Biochemist: The target is a phage head-tail connector protein from Listeria.

Target sequence: MSIANDVQTVKTILEIEGDDQNQVLAILCSNIQKAILITVGMNVSDVFPSDLDFITQEIACSRYNQLNSEGLKLESTDVTRMDYTADIYANYRQYLIKWKTANGLGTGKLRLI

Starting minibinder: SRLSQAEKLLAAAIMGFEMVRPALVQQFANDPEIRRIAREDPEEYARRVRAMLERLERIRAEIVREYQEALAELEARNQ

Structural biologist: All structures and binding effects here are computed predictions, not measurements.

Biochemist: The first mutant is S1->A/A12->G. Binder S1, in a loop, grazes target G71 and L72, while A12, in helix 1, packs against target I27 and L28. Is predicted binding lower or higher?

Structural biologist: Much lower, with no reliable binding pose, so the starting design is the current lead. Glycine removes a methyl group from a hydrophobic contact and tends to loosen helices. That makes it the likelier cause, though the mutations come together.

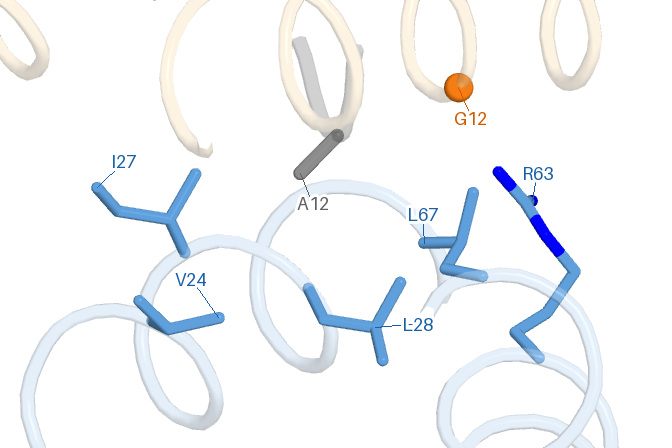
A12->G beside target V24, I27 and L28, with the old side chain gray, the new one orange and target residues blue, as in all close-ups. These views use one predicted model apiece and draw its polar contacts as dashes; only those that persist from model to model count as bonds in the text.

Biochemist: In helix 1, M19 rests on target I32 and T85, and V20 on target A35. Does M19->V/V20->Q retain, exceed or fall short of the current lead's binding?

Structural biologist: It is predicted to fall far short, and its placement is uncertain. Valine may lack methionine's reach, and glutamine brings a polar amide to a nonpolar contact.

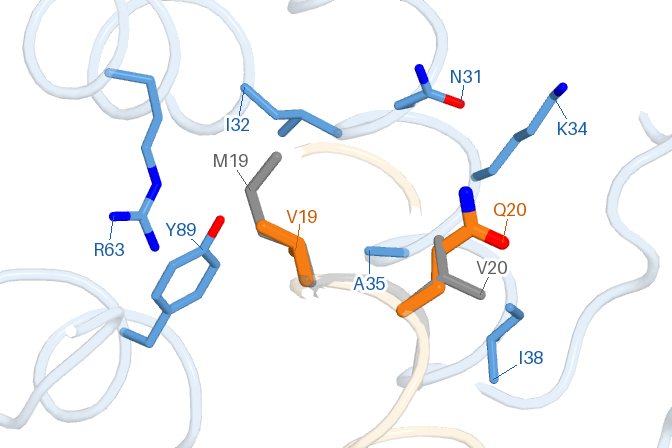
M19->V/V20->Q among target I32, K34, A35 and I38.

Biochemist: Further along helix 1, Q27 packs against target I38, while A13 only brushes target I27. Does A13->K/Q27->F sacrifice binding strength?

Structural biologist: Yes, predicted strength drops. K13 still just brushes target I27, and F27 makes less contact with target I38 than glutamine does. Apparently neither larger side chain finds useful new surface.

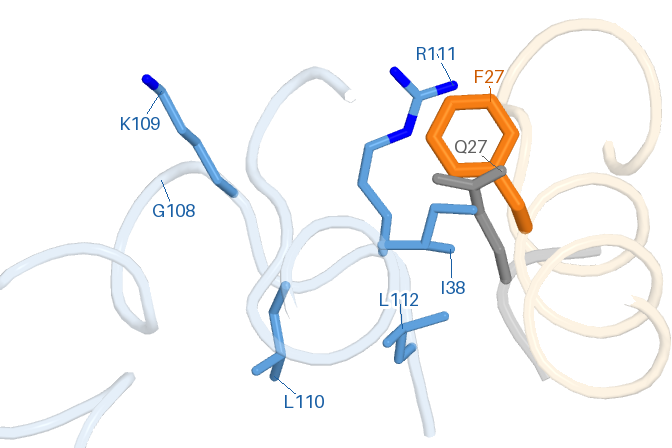
Q27->F near target I38, L110 and R111.

Biochemist: Also in helix 1, L9 lies against target Q23 and V24, and L24 against target I38. Is L9->I/L24->M a gain-of-affinity mutant?

Structural biologist: No, predicted affinity is about unchanged, so it is not kept. I9 holds target Q23 but loses target V24, and M24 only skims target I38. The backbone of binder S1 gains a hydrogen bond to target E70. Keeping both side chains hydrophobic and similar in size probably limits the disturbance.

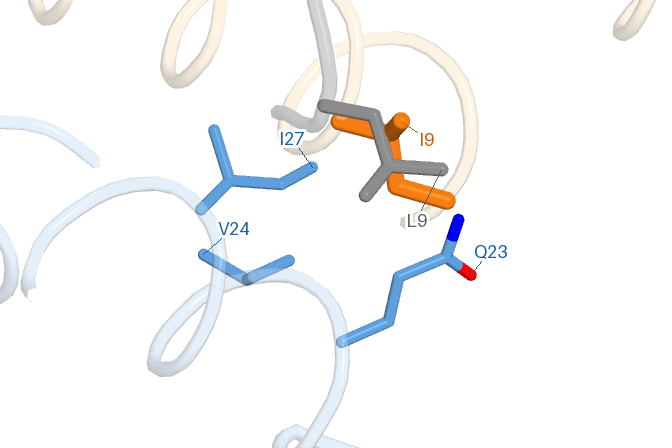
L9->I beside target Q23, V24 and I27.

Biochemist: A23 in helix 1 sits against target I38, and R55 in helix 3 has no consistent target contact. Up, down or flat after A23->Q/R55->Y?

Structural biologist: Sharply down in the prediction, without a dependable pose. Glutamine may be too long and polar for the space alanine fills, although losing the arginine could matter too.

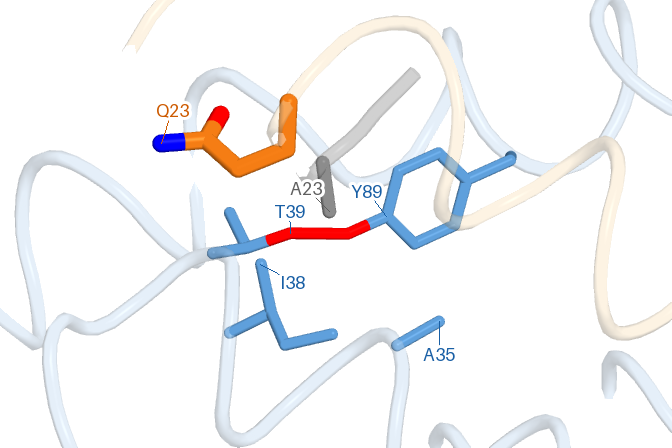
A23->Q near target A35, I38 and T39.

Biochemist: A11 in helix 1 lightly touches target L67, L74 and V79, and R60 in helix 3 leans on target T80. Is binding lower or higher after A11->H/R60->K?

Structural biologist: Far lower, as modelled, and the complex is poorly defined. Lysine preserves the charge, so I suspect the polar histidine ring crowds those hydrophobic neighbours, but neither mutation appears alone.

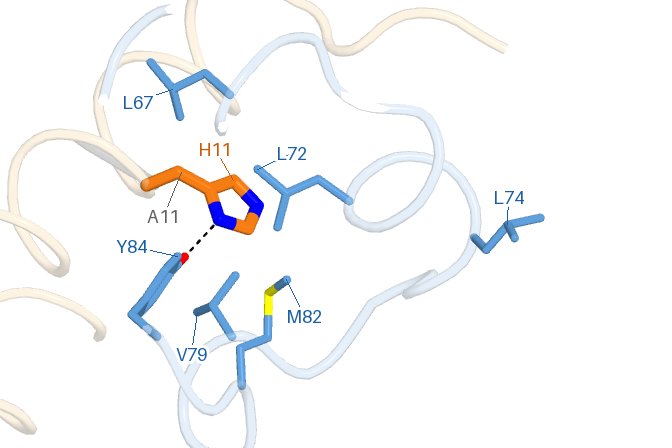
A11->H among target L67, L74 and V79.

Biochemist: L3, in the opening loop, packs against target L72, K73 and L74. Y67 in helix 3 grazes target I27. How does L3->F/Y67->F compare with the current lead?

Structural biologist: Its computed binding falls far short, with no trustworthy pose. A flat ring may fit poorly where branched leucine sits, or the tyrosine hydroxyl may have a role these contacts don't reveal.

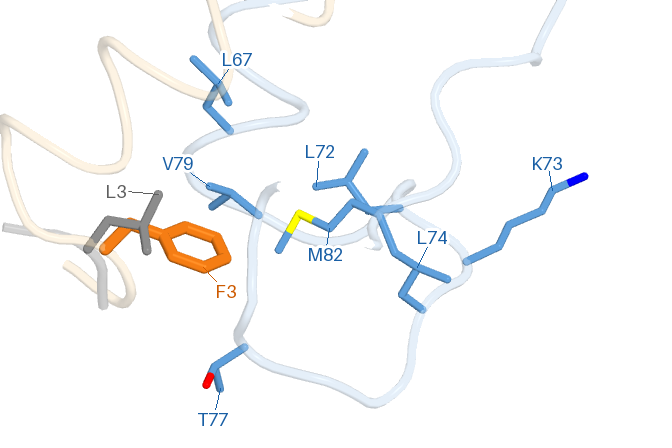
L3->F beside target L72, K73 and L74.

Biochemist: M19->L/Y67->F pairs that tyrosine mutation with a change to the methionine on target I32 and T85. Does it cost binding strength?

Structural biologist: Yes, the predicted cost is large, and the binder has no clear placement. Leucine and valine both lack methionine's slender, flexible reach, which may matter here. However, Y67->F also appears in two heavy losses and could be responsible.

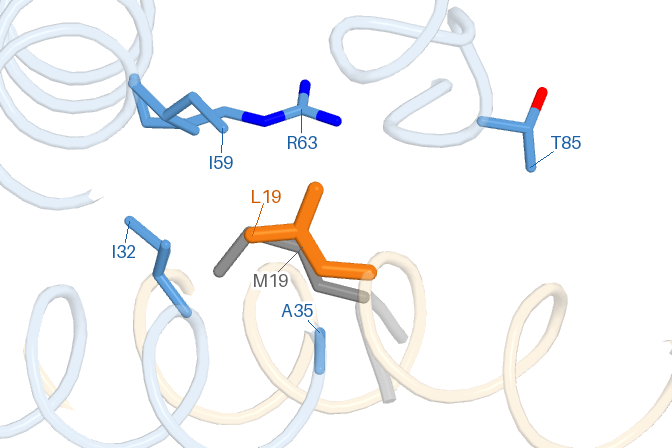
M19->L among target I32, A35 and R63.

Biochemist: S1->L/V20->E changes the serine near target G71 and L72 and the valine on target A35. Does it gain affinity?

Structural biologist: No, predicted affinity drops steeply, and no pose is convincing. Like glutamine, glutamate may be too long and polar for that contact, and burying its charge would be costly. Both of those mutants change a second position, though.

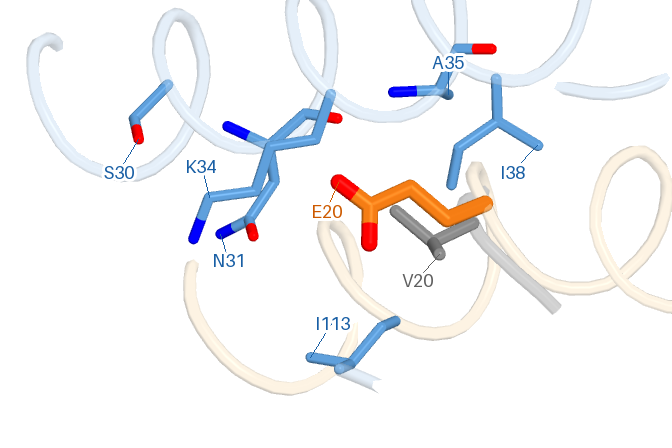
V20->E, overlaid on the earlier design's pose, near target K34, A35 and I38.

Biochemist: V20->A/L24->Y changes that same valine and the leucine on target I38. Up, down or flat?

Structural biologist: Down, the prediction says. A20 only skims target N31 and A35, and Y24 has no lasting target contact. Binder S1 gains a backbone hydrogen bond to target E70 and M19 reaches target I88, but these apparently don't offset the thinner packing.

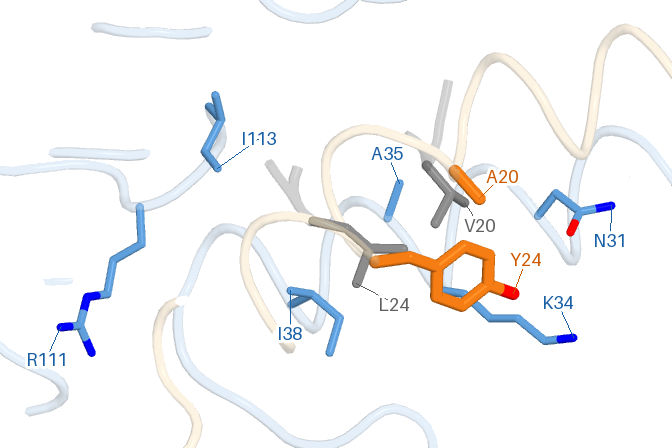
V20->A/L24->Y near target N31, A35 and I38.

Biochemist: I14 in helix 1 packs against target V79, and Y67 grazes target I27. Is binding lower or higher after I14->L/Y67->D?

Structural biologist: Predicted binding is lower. L14 keeps target V79, but D67 loses touch with the target. Binder M19 gains target Y89, while L3 loses target L74. Aspartate favors helices poorly and cannot replace a ring's packing, so it is my main suspect.

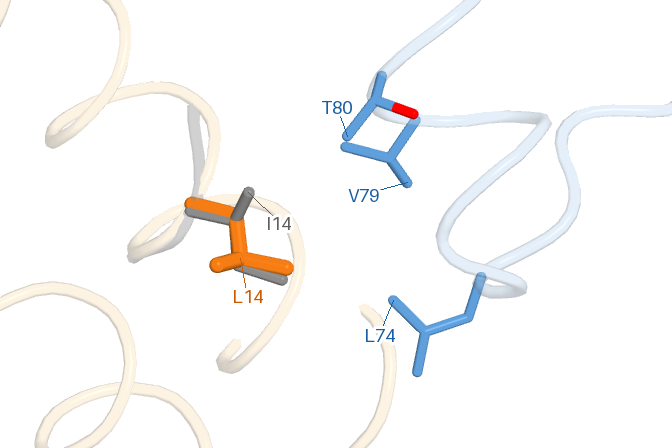
I14->L beside target L74, V79 and T80.

Biochemist: E18 in helix 1 just reaches target T80, and Q27 packs against target I38. Does E18->K/Q27->A retain, exceed or fall short of the current lead's binding?

Structural biologist: It is predicted to far exceed it and becomes the current lead. K18 lightly touches target V79, T80 and Y84, and A27 grazes target I38. The pose shifts: binder L3 gains target G71, K8 gains target V24 and V20 gains target K34, while L3 and E7 leave target L74 and I14 leaves target V79.

Lysine may suit the nearby acidic target D83 better than glutamate does, although no salt bridge appears, and alanine may let the helix reseat. Neither mutation can take the credit alone.

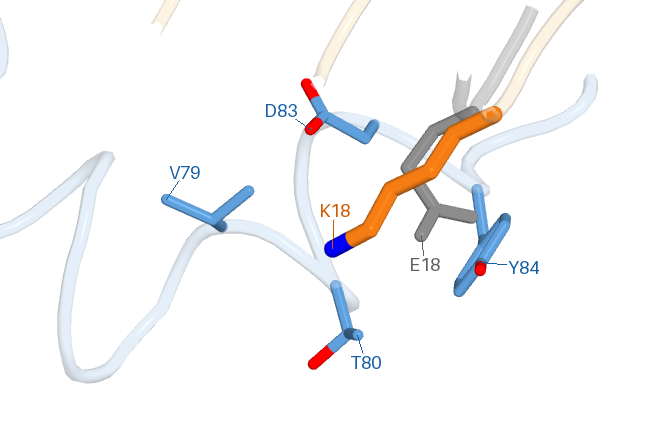
E18->K near target V79, T80, D83 and Y84.

Biochemist: In this new lead, L24 packs against target I38, and E62 in helix 3 against target K34. Does L24->K/E62->L sacrifice strength?

Structural biologist: Yes, heavily in the prediction, leaving no reliable pose. It puts a charge beside a hydrophobic isoleucine and removes an acid from beside a lysine. Either could plausibly hurt.

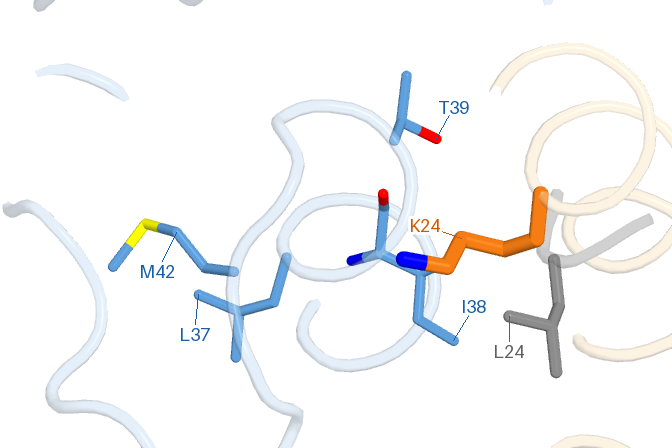
L24->K, overlaid on the earlier design's pose, near target L37, I38 and M42.

Biochemist: A12 still sits on target I27 and L28. A70 in helix 3 also packs against target I27, and its backbone hydrogen-bonds to target Q23. Is A12->G/A70->V a gain in affinity?

Structural biologist: No, it is a large predicted loss, with the placement unresolved. Glycine again removes a packing methyl, while branched valine may crowd target I27. Both positions probably need a close fit.

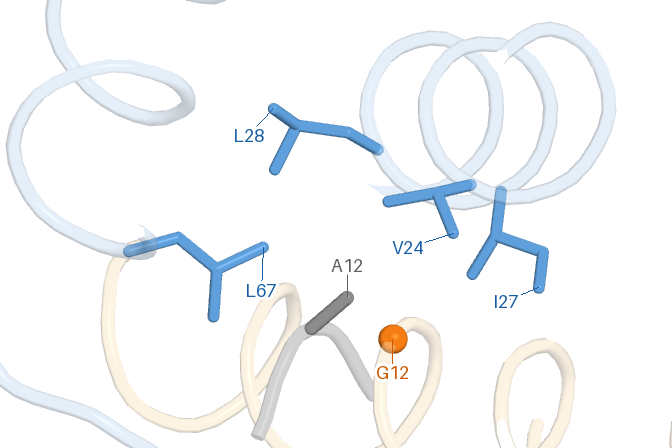
A12->G beside target V24, I27, L28 and L67.

Biochemist: A12->K/E66->K changes that alanine on target I27 and L28, plus E66 in helix 3, which hydrogen-bonds to target S30 and forms a salt bridge with target K34. Up, down or flat?

Structural biologist: Computed binding is far down, with no credible pose. K12 would push a long, charged side chain into a hydrophobic patch, and K66 would likely turn attraction to target K34 into repulsion.

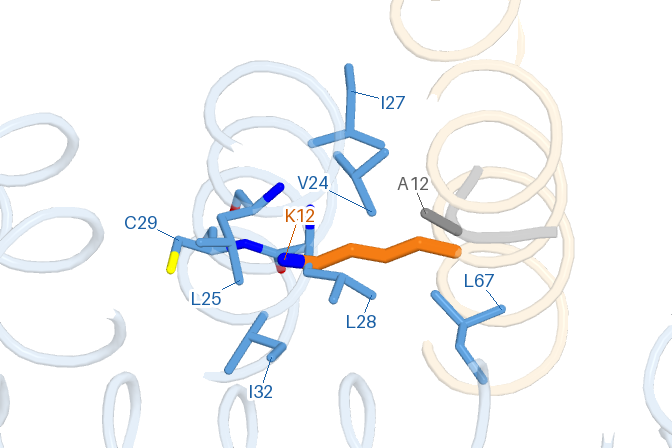
A12->K, overlaid on the earlier design's pose, among target V24, I27 and L28.

Biochemist: In helix 1, K8 lies along target V24 and hydrogen-bonds to target N68, while A23 meets target A35 and I38. Is binding lower or higher after K8->I/A23->F?

Structural biologist: The prediction is much lower, and the pose is uncertain. Isoleucine's side chain cannot make that hydrogen bond. Phenylalanine, like glutamine earlier, may simply be too large for position 23.

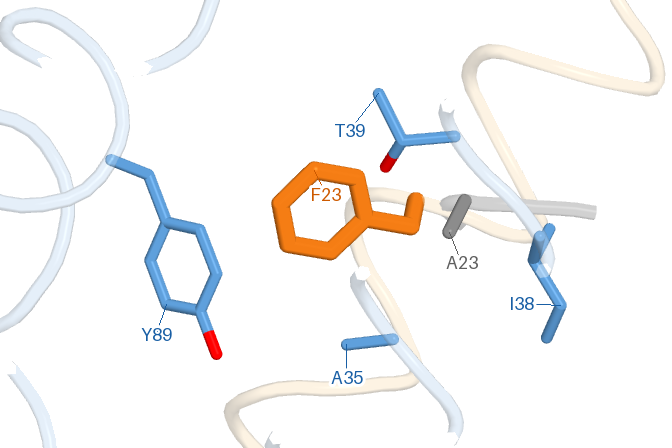
A23->F near target A35, I38 and Y89.

Biochemist: L3 now rests on target G71 and L72, and I63 in helix 3 on target N31 and K34. Where does L3->Y/I63->H stand against the current lead?

Structural biologist: Far short in predicted binding, without a well-defined complex. As with phenylalanine, a ring at position 3 may fit the target loop badly. Histidine may also pack less snugly than isoleucine.

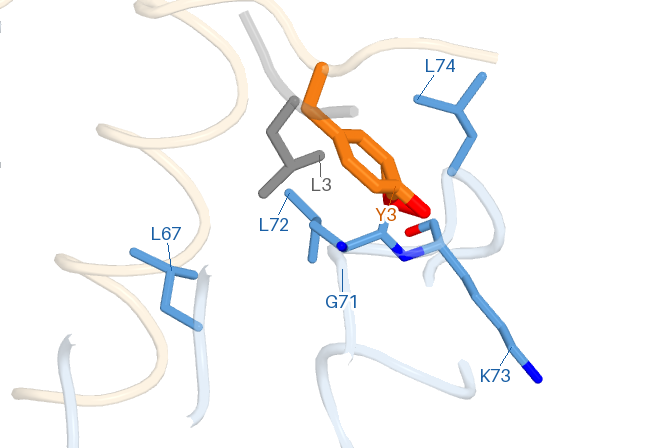
L3->Y beside target G71, L72 and K73.

Biochemist: P22 in helix 1 makes no consistent target contact, and binder L74 in helix 3 just brushes target Q23. Does P22->R/L74->V give up strength?

Structural biologist: No, predicted strength improves, and this becomes the current lead. Binder V74 packs against target Q23, R22 grazes target T85, and L3 loses target G71. The compact valine seems to fit closer, and replacing proline restores a backbone NH that could steady helix 1. Their contributions can't be separated.

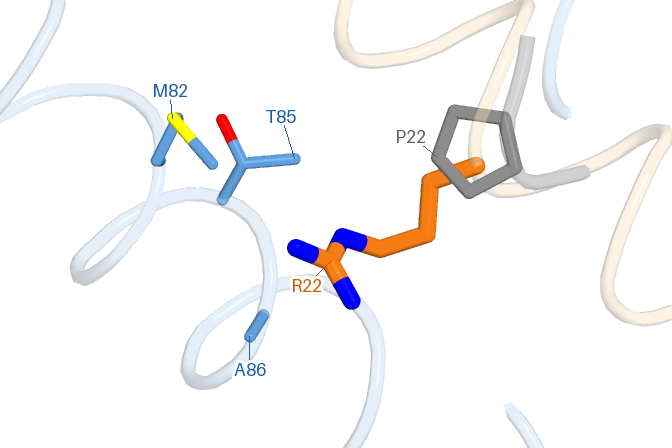
P22->R near target M82, T85 and A86.

Biochemist: I63 packs against target N31 and K34, and V74 against target Q23. Does I63->V/V74->Y gain affinity?

Structural biologist: No, modelled affinity is essentially unchanged, so the current lead stays. V63 keeps both contacts, Y74 only skims target Q23, and the backbones of binder S1 and target G71 gain a hydrogen bond. Valine probably preserves enough of isoleucine's shape, and position 74 seems fairly tolerant.

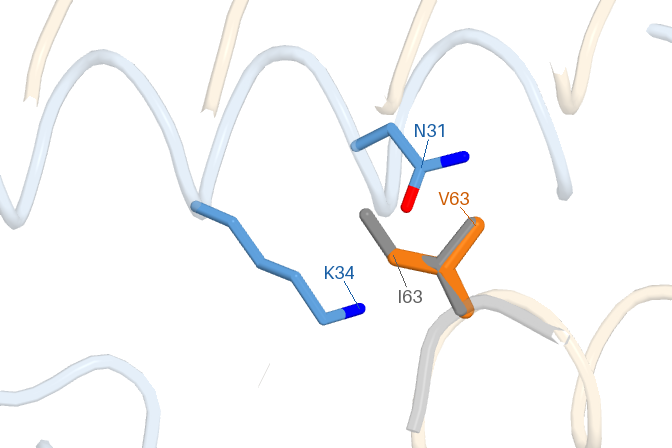
I63->V beside target N31 and K34.

Biochemist: Which design is best overall?

Structural biologist: The one carrying E18->K/P22->R/Q27->A/L74->V. It is predicted to bind far better than the start, with a confidently modelled interface.

Final sequence: SRLSQAEKLLAAAIMGFKMVRRALVQAFANDPEIRRIAREDPEEYARRVRAMLERLERIRAEIVREYQEALAEVEARNQ

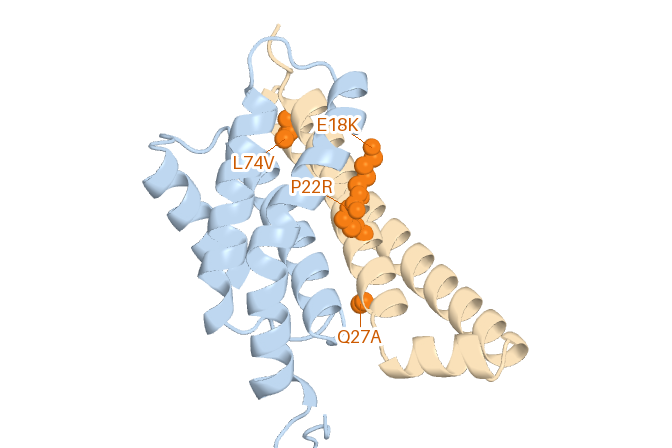
The final complex, with the target pale blue, the binder pale orange and side chains that differ from the start as orange spheres.

Biochemist: What does this target want from a binder?

Structural biologist: The predictions favor close nonpolar packing by helix 1, with small residues where the helices meet. That means binder A12 against target I27 and L28, and A23 against target A35 and I38. Medium hydrophobic side chains fill in around them: L9 on target Q23 and V24, M15 on target R63 and L67, M19 on target I32 and A35, V20 on target K34 and A35, and L24 on target I38. In the loop, L3 covers target L72.

Helix 3 adds isoleucine or valine at 63 against target N31 and K34, and compact A70 and V74 at target Q23. The favored polar contacts include acidic E62 and E66 beside target K34, and hydrogen bonds from binder Q5 to target Q21, K8 to target N68, R55 to the target M42 backbone, and R77 to target Q23. Keep K18 with A27, and R22 with V74, since their predicted gains come as pairs.

The predictions argue against glycine or lysine at binder position 12, bulk at 23, shorter branched residues at 19, long polar residues at 20, lysine at 24 or 66, aromatic rings at 3, and replacing Y67. Every mutant changes two positions, so each of these single-position warnings remains an inference.